Interviewer: The target is an ArsR-family transcriptional regulator from Halobacteria, possibly just one domain of it: MSASDAEAVNDDPSIDRWERVRDLPPSAKLVAKVLEYEETLSQSELAEETLLPPRTVRYALTRLEEADAVESRFSFTDARKRLYTLAL

The starting binder is a nanobody: QVQLVESGGGLAKPGGSLRLSCVATGTISNILGRGWYRQAPGKDRELVAEILRDGNTYYADSVKGRFTISRDDAKNAVYLQMSDLKSEDTAVYYCNIAAPPGGGFSDAFEDYWGQGTRVTVSS

A model of the two together, with the target as the first chain:
């Protein structure tokens, strides 16, 4: 693969991926940006990191999951705890 | 105009069970979540359980493992199955629907509330 081919591929994908959140509310964008930085967080950790009300975080995560911008799993250490990661 | 009608409250003994139902009349578009809140005398209204439009559920820590929220979209209904009831579950339970007032661009949402159904747990 030539260097020009690799650079063209790398230049476009991240911008296209973030387009999935363009039309979401500001809370969803903030949650997505925090997950970009922190990688994996629970709902309560997201509320702490974003300073958003827990209810607002829940709705933001719903919108992000519907846009395929985050995915979730139950925690291995606490099966009652759902963890979220960026899926852009 | 939208009305939420709760039913299923009443008197229970500790360890008992009740099933709350809430049926919405009218149409609400783009529902974000349906849920149950409760208010005990002298306390603020608190979330008990919520089911979001993607199907994810959230519970207050005090009810996890004892209460289950579910919905029936065809009947426009939401339910709360309460098991292993405790005296601290005594409260008025309110059905809630949260929906945006317009498009999905804003963080704004409106709450729709039922009139409440009383649950009393006493020995």
């Amino acid at each position: 693969m030539s260097a020009s081919d690799a650079e063209a591929v790398n230049d476009d994908p991240s911008i296209d991926r973030w387009e999935r959140v363009r039309d979401l509310p500001p809370s969803a964008k903030l949650v997505a940006k925090v997950l970009e930085y922190e990688e994996t967080l629970s709902q309560s950790e997201l509320a702490e990191e974003t300073l958003l009300p827990p209810r607002t975080v829940r709705y933001a995560l719903t919108r992000l999951e519907e846009a395929d911008a985050v995915e979730s799993r139950f925690s291995f250490t606490d099966a009652r705890k759902r963890l979220y990661t960026l899926a852009l | 105009q939208v009305q939420l009608v709760e039913s299923g409250g009443g008197l229970a003994k500790p360890g008992g069970s009740l099933r709350l139902s809430c049926v919405a009349t009218g149409t609400i578009s783009n529902i974000l979540g349906r849920g149950w809140y409760r208010q005990a005398p002298g306390k603020d209204r608190e979330l008990v359980a919520e089911i979001l439009r993607d199907g994810n559920t959230y519970y207050a820590d005090s009810v996890k493992g004892r209460f289950t929220i579910s919905r029936d979209d065809a009947k426009n209904a939401v339910y709360l199955q309460m098991s292993d009831l405790k005296s601290e579950d005594t409260a008025v339970y309110y059905c809630n629907i949260a929906a945006p007032p317009g498009g999905g661009f804003s963080d704004a949402f409106e709450d729709y509330w039922g009139q409440g159904t009383r649950v009393t747990v006493s020995s």

Where do they meet?

Designer: Mostly on target helices, which supply R55, R58, Y59, T62, R63, E65 and E66, along with S27 and Q43. The target's D23 to P25 loop and strand residues R82 and Y84 also line the site. Numbering is sequential along each chain, without an antibody scheme. All structures and binding outcomes here are computed, with no measured affinities behind them. Each step is compared with the baseline, the best design so far.

Interviewer: What does E50D/F105Y do, in the binder's CDR2 and CDR3?

Designer: It ranks lower, so the starting design stays. Binder E50 forms a salt bridge with target R58 and both hydrogen-bonds to and rests against target Y59. The shorter aspartate keeps only the bridge. Y105 gives up phenylalanine's contact with target D23 and just grazes L24 and P26. Binder Y58 also loses target Q43 and Y84, and binder D107 loses P25, so the cost could have several sources.

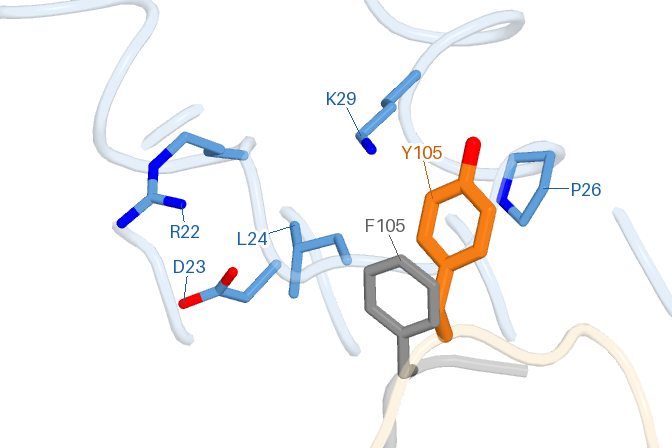
F105Y near target D23, L24 and P26, with the old side chain gray, the new one orange and target residues blue. Here and below, any dashes link polar atoms that lie close in one sampled model; some don't hold up in repeat predictions, and the text doesn't count them.

Interviewer: And L52I/Y58N, both in CDR2?

Designer: That scores far below the baseline, with no reliable placement of the binder. Originally, binder L52 lies against target R58 and Y59, while binder Y58 leans on target Q43 and R58 and hydrogen-bonds to Y84. Asparagine probably cannot span that surface, though isoleucine's different branching may also matter.

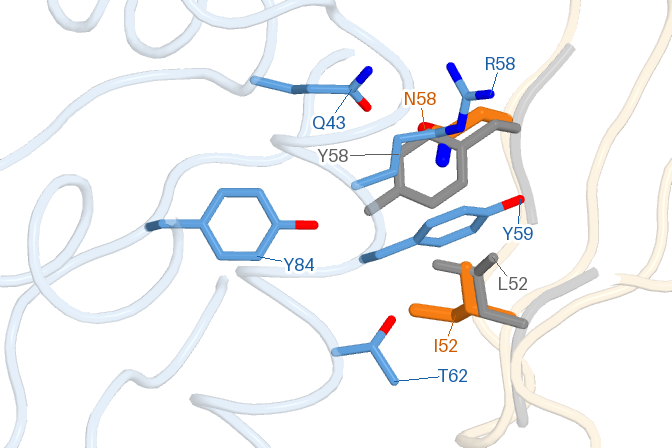
L52I/Y58N overlaid on the baseline pose, with target Q43, R58, Y59 and Y84.

Interviewer: How about L32R/D111G, in CDR1 and CDR3?

Designer: It is predicted to bind far more weakly, and its position is uncertain. The pair replaces a hydrophobic contact with target Y59 and removes the salt bridge from binder D111 to target R55. Adding a positive charge while deleting a negative one plausibly suits this arginine-rich surface poorly.

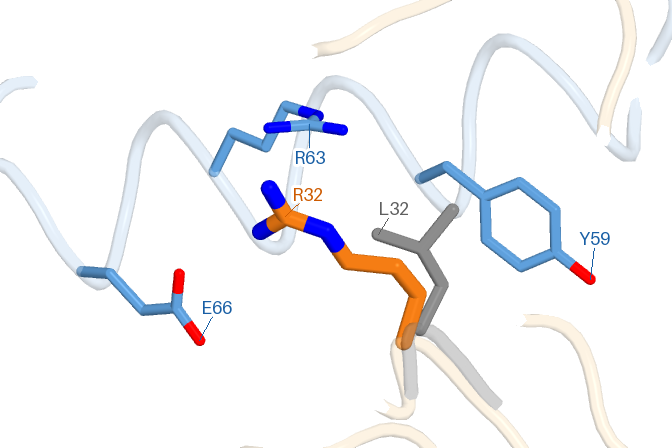
L32R overlaid on the baseline pose, with target Y59, R63 and E66.

Interviewer: What about R34K/G104P in those same loops?

Designer: The ranking is about level, and the baseline stays. Neither arginine nor lysine at binder position 34 makes a lasting target contact. Glycine and proline at 104 both merely skim the target around D23 and P25, so there seems little to gain or lose here.

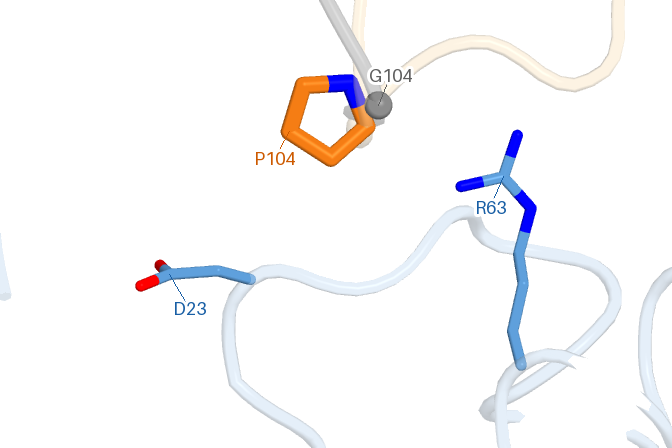
G104P beside target D23 and R63.

Interviewer: Next, L52Y/Y58N?

Designer: It underperforms badly in silico, without a trustworthy pose. A larger ring at binder position 52 may crowd target R58 and Y59. But Y58N again removes the ring that reaches target Q43 and Y84, so I cannot judge tyrosine at 52 separately.

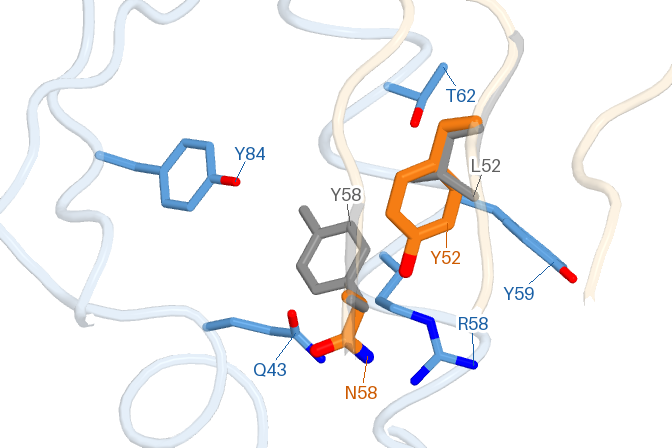
L52Y/Y58N overlaid on the baseline pose, with target Q43, R58, Y59 and Y84.

Interviewer: And Y58K/D111E?

Designer: This ranks far lower, and the binder's placement is unresolved. Lysine trades a flat ring for a flexible positive side chain beside target R58. Glutamate keeps the charge that binder D111 offers target R55, but its extra length could alter the bridge.

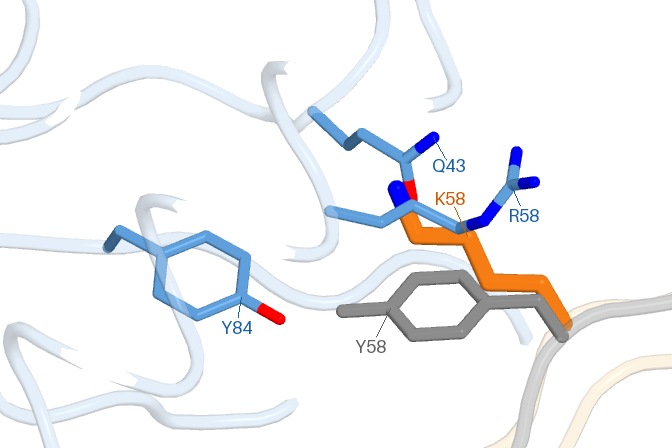
Y58K overlaid on the baseline pose, with target Q43, R58 and Y84.

Interviewer: What happens with R53P/Y58I in CDR2?

Designer: It is predicted to destabilize the complex greatly, and no dependable arrangement emerges. Binder R53 forms a salt bridge with target E66, despite sitting near the like-charged R63. Proline cannot make that bridge and restricts the backbone, while isoleucine at 58 has no hydroxyl for target Y84. Either could be costly.

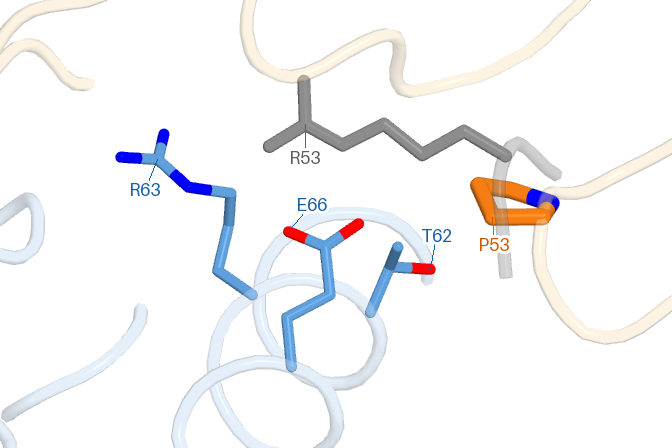
R53P near target T62, R63 and E66.

Interviewer: And L32I/F105R, in CDR1 and CDR3?

Designer: It ranks higher and becomes the baseline. Binder I32 keeps leucine's contact with target Y59 and adds T62, suggesting that its shape fits this helix better. Where phenylalanine sat against target D23, R105 only brushes D23 through P26, although its charge complements the aspartate. Binder D107 loses its contact with target P25. The gain belongs to the pair.

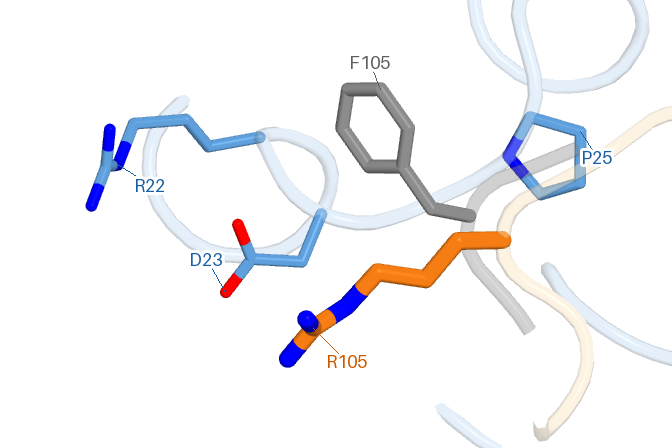
F105R with target R22, D23 and P25.

Interviewer: From there, G104S/S106Y in CDR3?

Designer: That scores far below the new baseline, so it is dropped. Binder G104 and S106 both lightly touch target P25 and R63. Afterward, S104 has no persistent contact and Y106 only grazes P25. Such small changes don't explain so large a fall. Loop shape might, though proline at 104 was tolerated earlier.

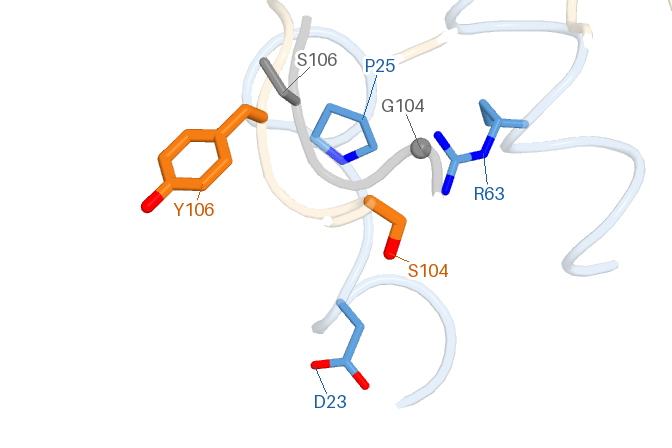
G104S/S106Y with target D23, P25 and R63.

Interviewer: What about E50S/L52Q in CDR2?

Designer: Predicted binding is much weaker, with no credible pose. Serine lacks the charge and reach that binder E50 uses on target R58 and Y59. Glutamine puts a polar group where binder L52 covers those same residues, so the patch probably suffers on both sides.

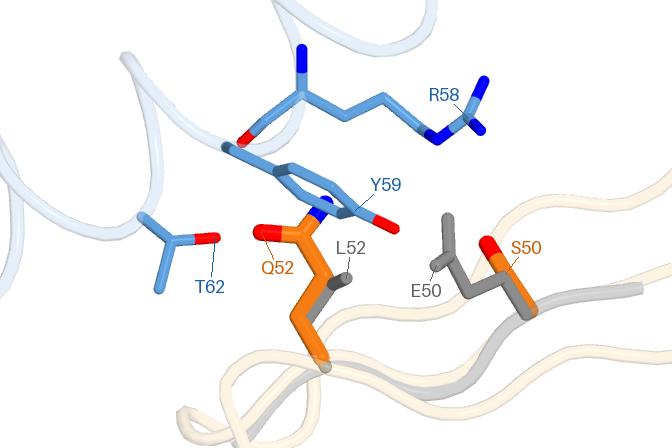
E50S/L52Q overlaid on the baseline pose, with target R58, Y59 and T62.

Interviewer: And P101V/F109Y in CDR3?

Designer: It outperforms the baseline in silico, and both substitutions carry forward. Binder position 101 has no lasting target contact either way, and Y109 rests on target Y59 as phenylalanine did. Binder D54 actually loses a contact with target T62, and binder N96 its hydrogen bond to R55. The contacts don't account for the gain, though replacing proline may let the loop settle differently.

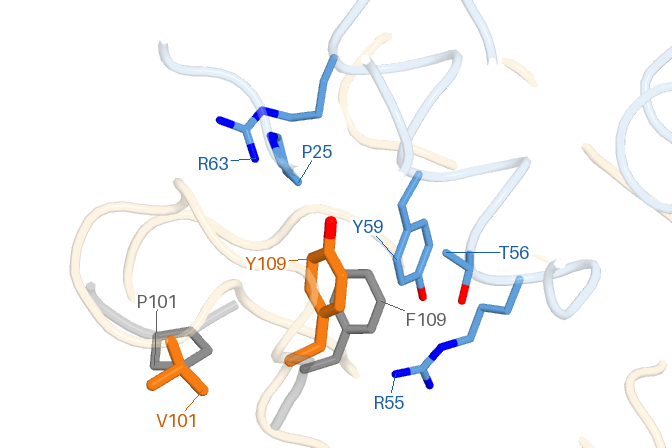
P101V/F109Y with target P25, R55, T56, Y59 and R63.

Interviewer: How does D54G/E110D fare, in CDR2 and CDR3?

Designer: It is predicted to stabilize the complex and becomes the baseline. Binder D54 sits close to target E65, another negative charge. Glycine removes that pairing and only skims T62. Binder position 110 makes no stable target contact with either acid, and binder L52 loses its contact with target R58. Relief of repulsion is the likeliest explanation, but D54G is not tested alone.

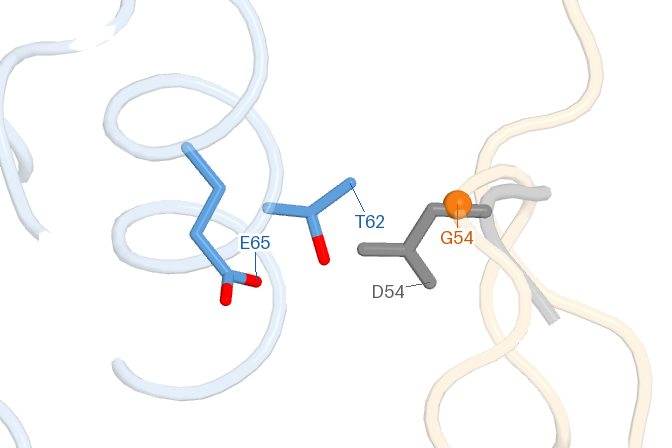
D54G beside target T62 and E65.

Interviewer: What if I32L/R105F restores those starting residues?

Designer: It ranks lower, so I32 and R105 stay. In this baseline, binder I32 touches target Y59, T62 and R63, and binder R105 now forms a salt bridge with D23. Leucine loses T62, and phenylalanine touches D23 without the bridge. Binder R53 gains packing against target E66 and binder N96 regains its bond to R55, apparently without compensating.

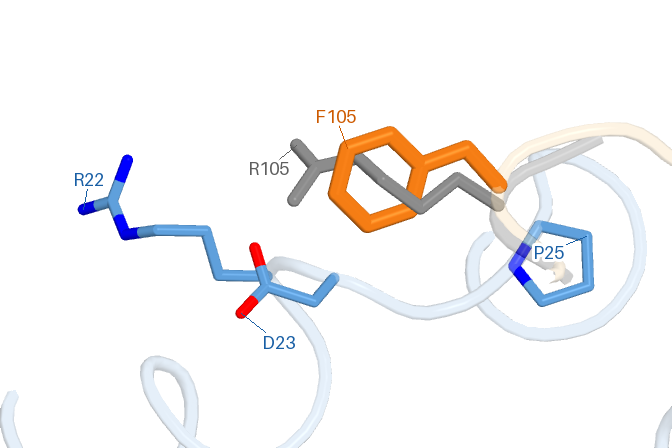
R105F with target R22, D23 and P25.

Interviewer: And N56S/Y109F, in CDR2 and CDR3?

Designer: The pair scores below the baseline. Binder N56 hydrogen-bonds to target E65 and lies against R82, whereas the shorter serine hardly reaches either. F109 keeps the contact with target Y59, and binder N96 again bonds to R55. The visible loss is at 56, but the hydroxyl at 109 may contribute too.

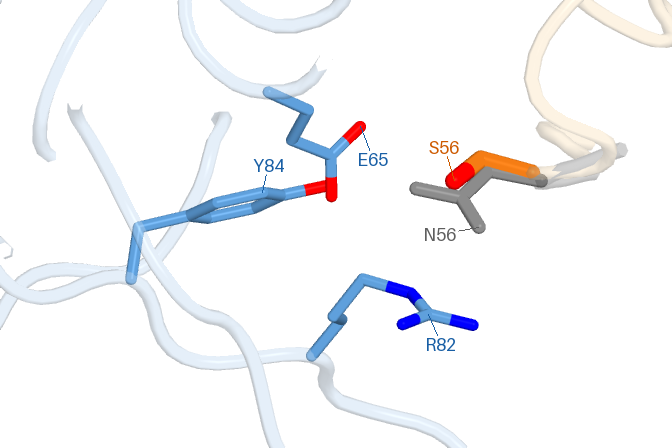
N56S with target E65, R82 and Y84.

Interviewer: What about G33R/Y58L, in CDR1 and CDR2?

Designer: It is predicted to bind much more weakly, and its orientation is unclear. Binder G33 just grazes target Y59, where arginine may be too bulky. Leucine at 58 is hydrophobic, but lacks tyrosine's flat face for target Q43 and R58 and its hydroxyl for Y84.

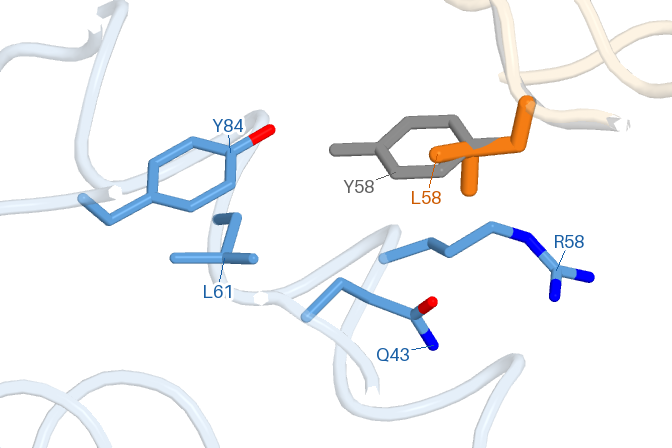
Y58L overlaid on the baseline pose, with target Q43, R58, L61 and Y84.

Interviewer: And Y58R/Y109D, in CDR2 and CDR3?

Designer: This underperforms by a wide margin in silico, again without a reliable pose. Arginine would bring a like charge beside target R58, and aspartate removes the ring lying against target Y59. Both aromatic contacts go at once, so their costs cannot be separated.

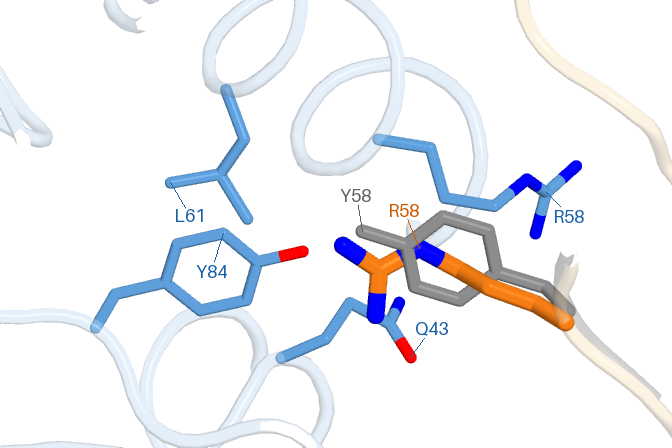
Y58R overlaid on the baseline pose, with target Q43, R58, L61 and Y84.

Interviewer: What does E50I/A98V do, in CDR2 and CDR3?

Designer: It ranks far lower, with no convincing placement. Isoleucine can make neither binder E50's salt bridge to target R58 nor its hydrogen bond to Y59. Binder A98 also sits against target Y59, and valine may crowd it.

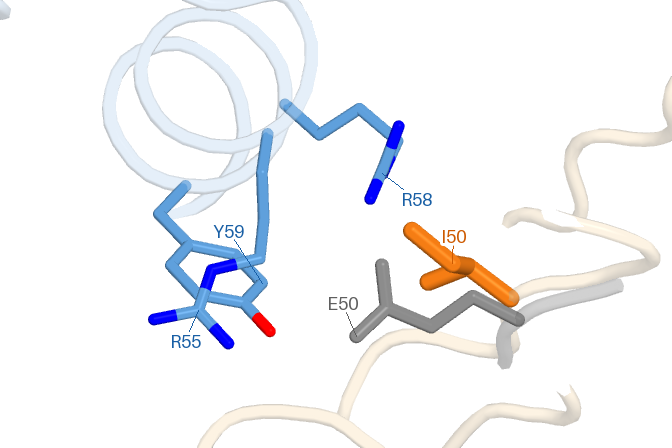
E50I overlaid on the baseline pose, with target R55, R58 and Y59.

Interviewer: Which design is best overall?

Designer: The one carrying L32I/D54G/P101V/F105R/F109Y/E110D. It ranks far above the start, and its interface is predicted with confidence. Its sequence is: QVQLVESGGGLAKPGGSLRLSCVATGTISNIIGRGWYRQAPGKDRELVAEILRGGNTYYADSVKGRFTISRDDAKNAVYLQMSDLKSEDTAVYYCNIAAPVGGGRSDAYDDYWGQGTRVTVSS

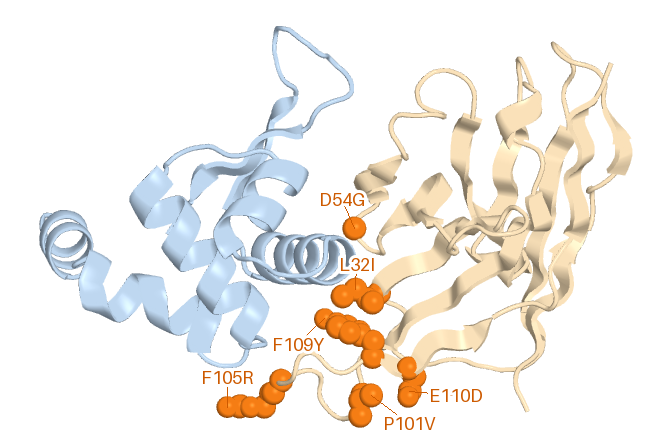
The final complex, with the target pale blue, the binder pale orange and side chains that differ from the start as orange spheres.

Interviewer: So what does this target want from a binder?

Designer: The predictions favor surrounding target Y59 with well-fitted side chains: isoleucine at binder position 32, leucine at 52, a small alanine at 98 and an aromatic ring at 109. They favor binder E50 for target R58 and Y59, and D111 for target R55. Binder Y58 looks especially worth keeping for target Q43, R58 and Y84, since every variant replacing it ranks far lower, though each also carries another substitution.

Around that core, the preferred design pairs binder R53 with target E66 and R105 with D23. Hydrogen bonds join binder N56 to target E65, D107 to S27, and the G104 backbone to R63. The predictions argue against an acid at binder position 54, extra positive charge facing the target's arginines, shorter side chains at 50 or 56, and added bulk next to target Y59. Because the substitutions come in pairs, each single-position preference remains an inference.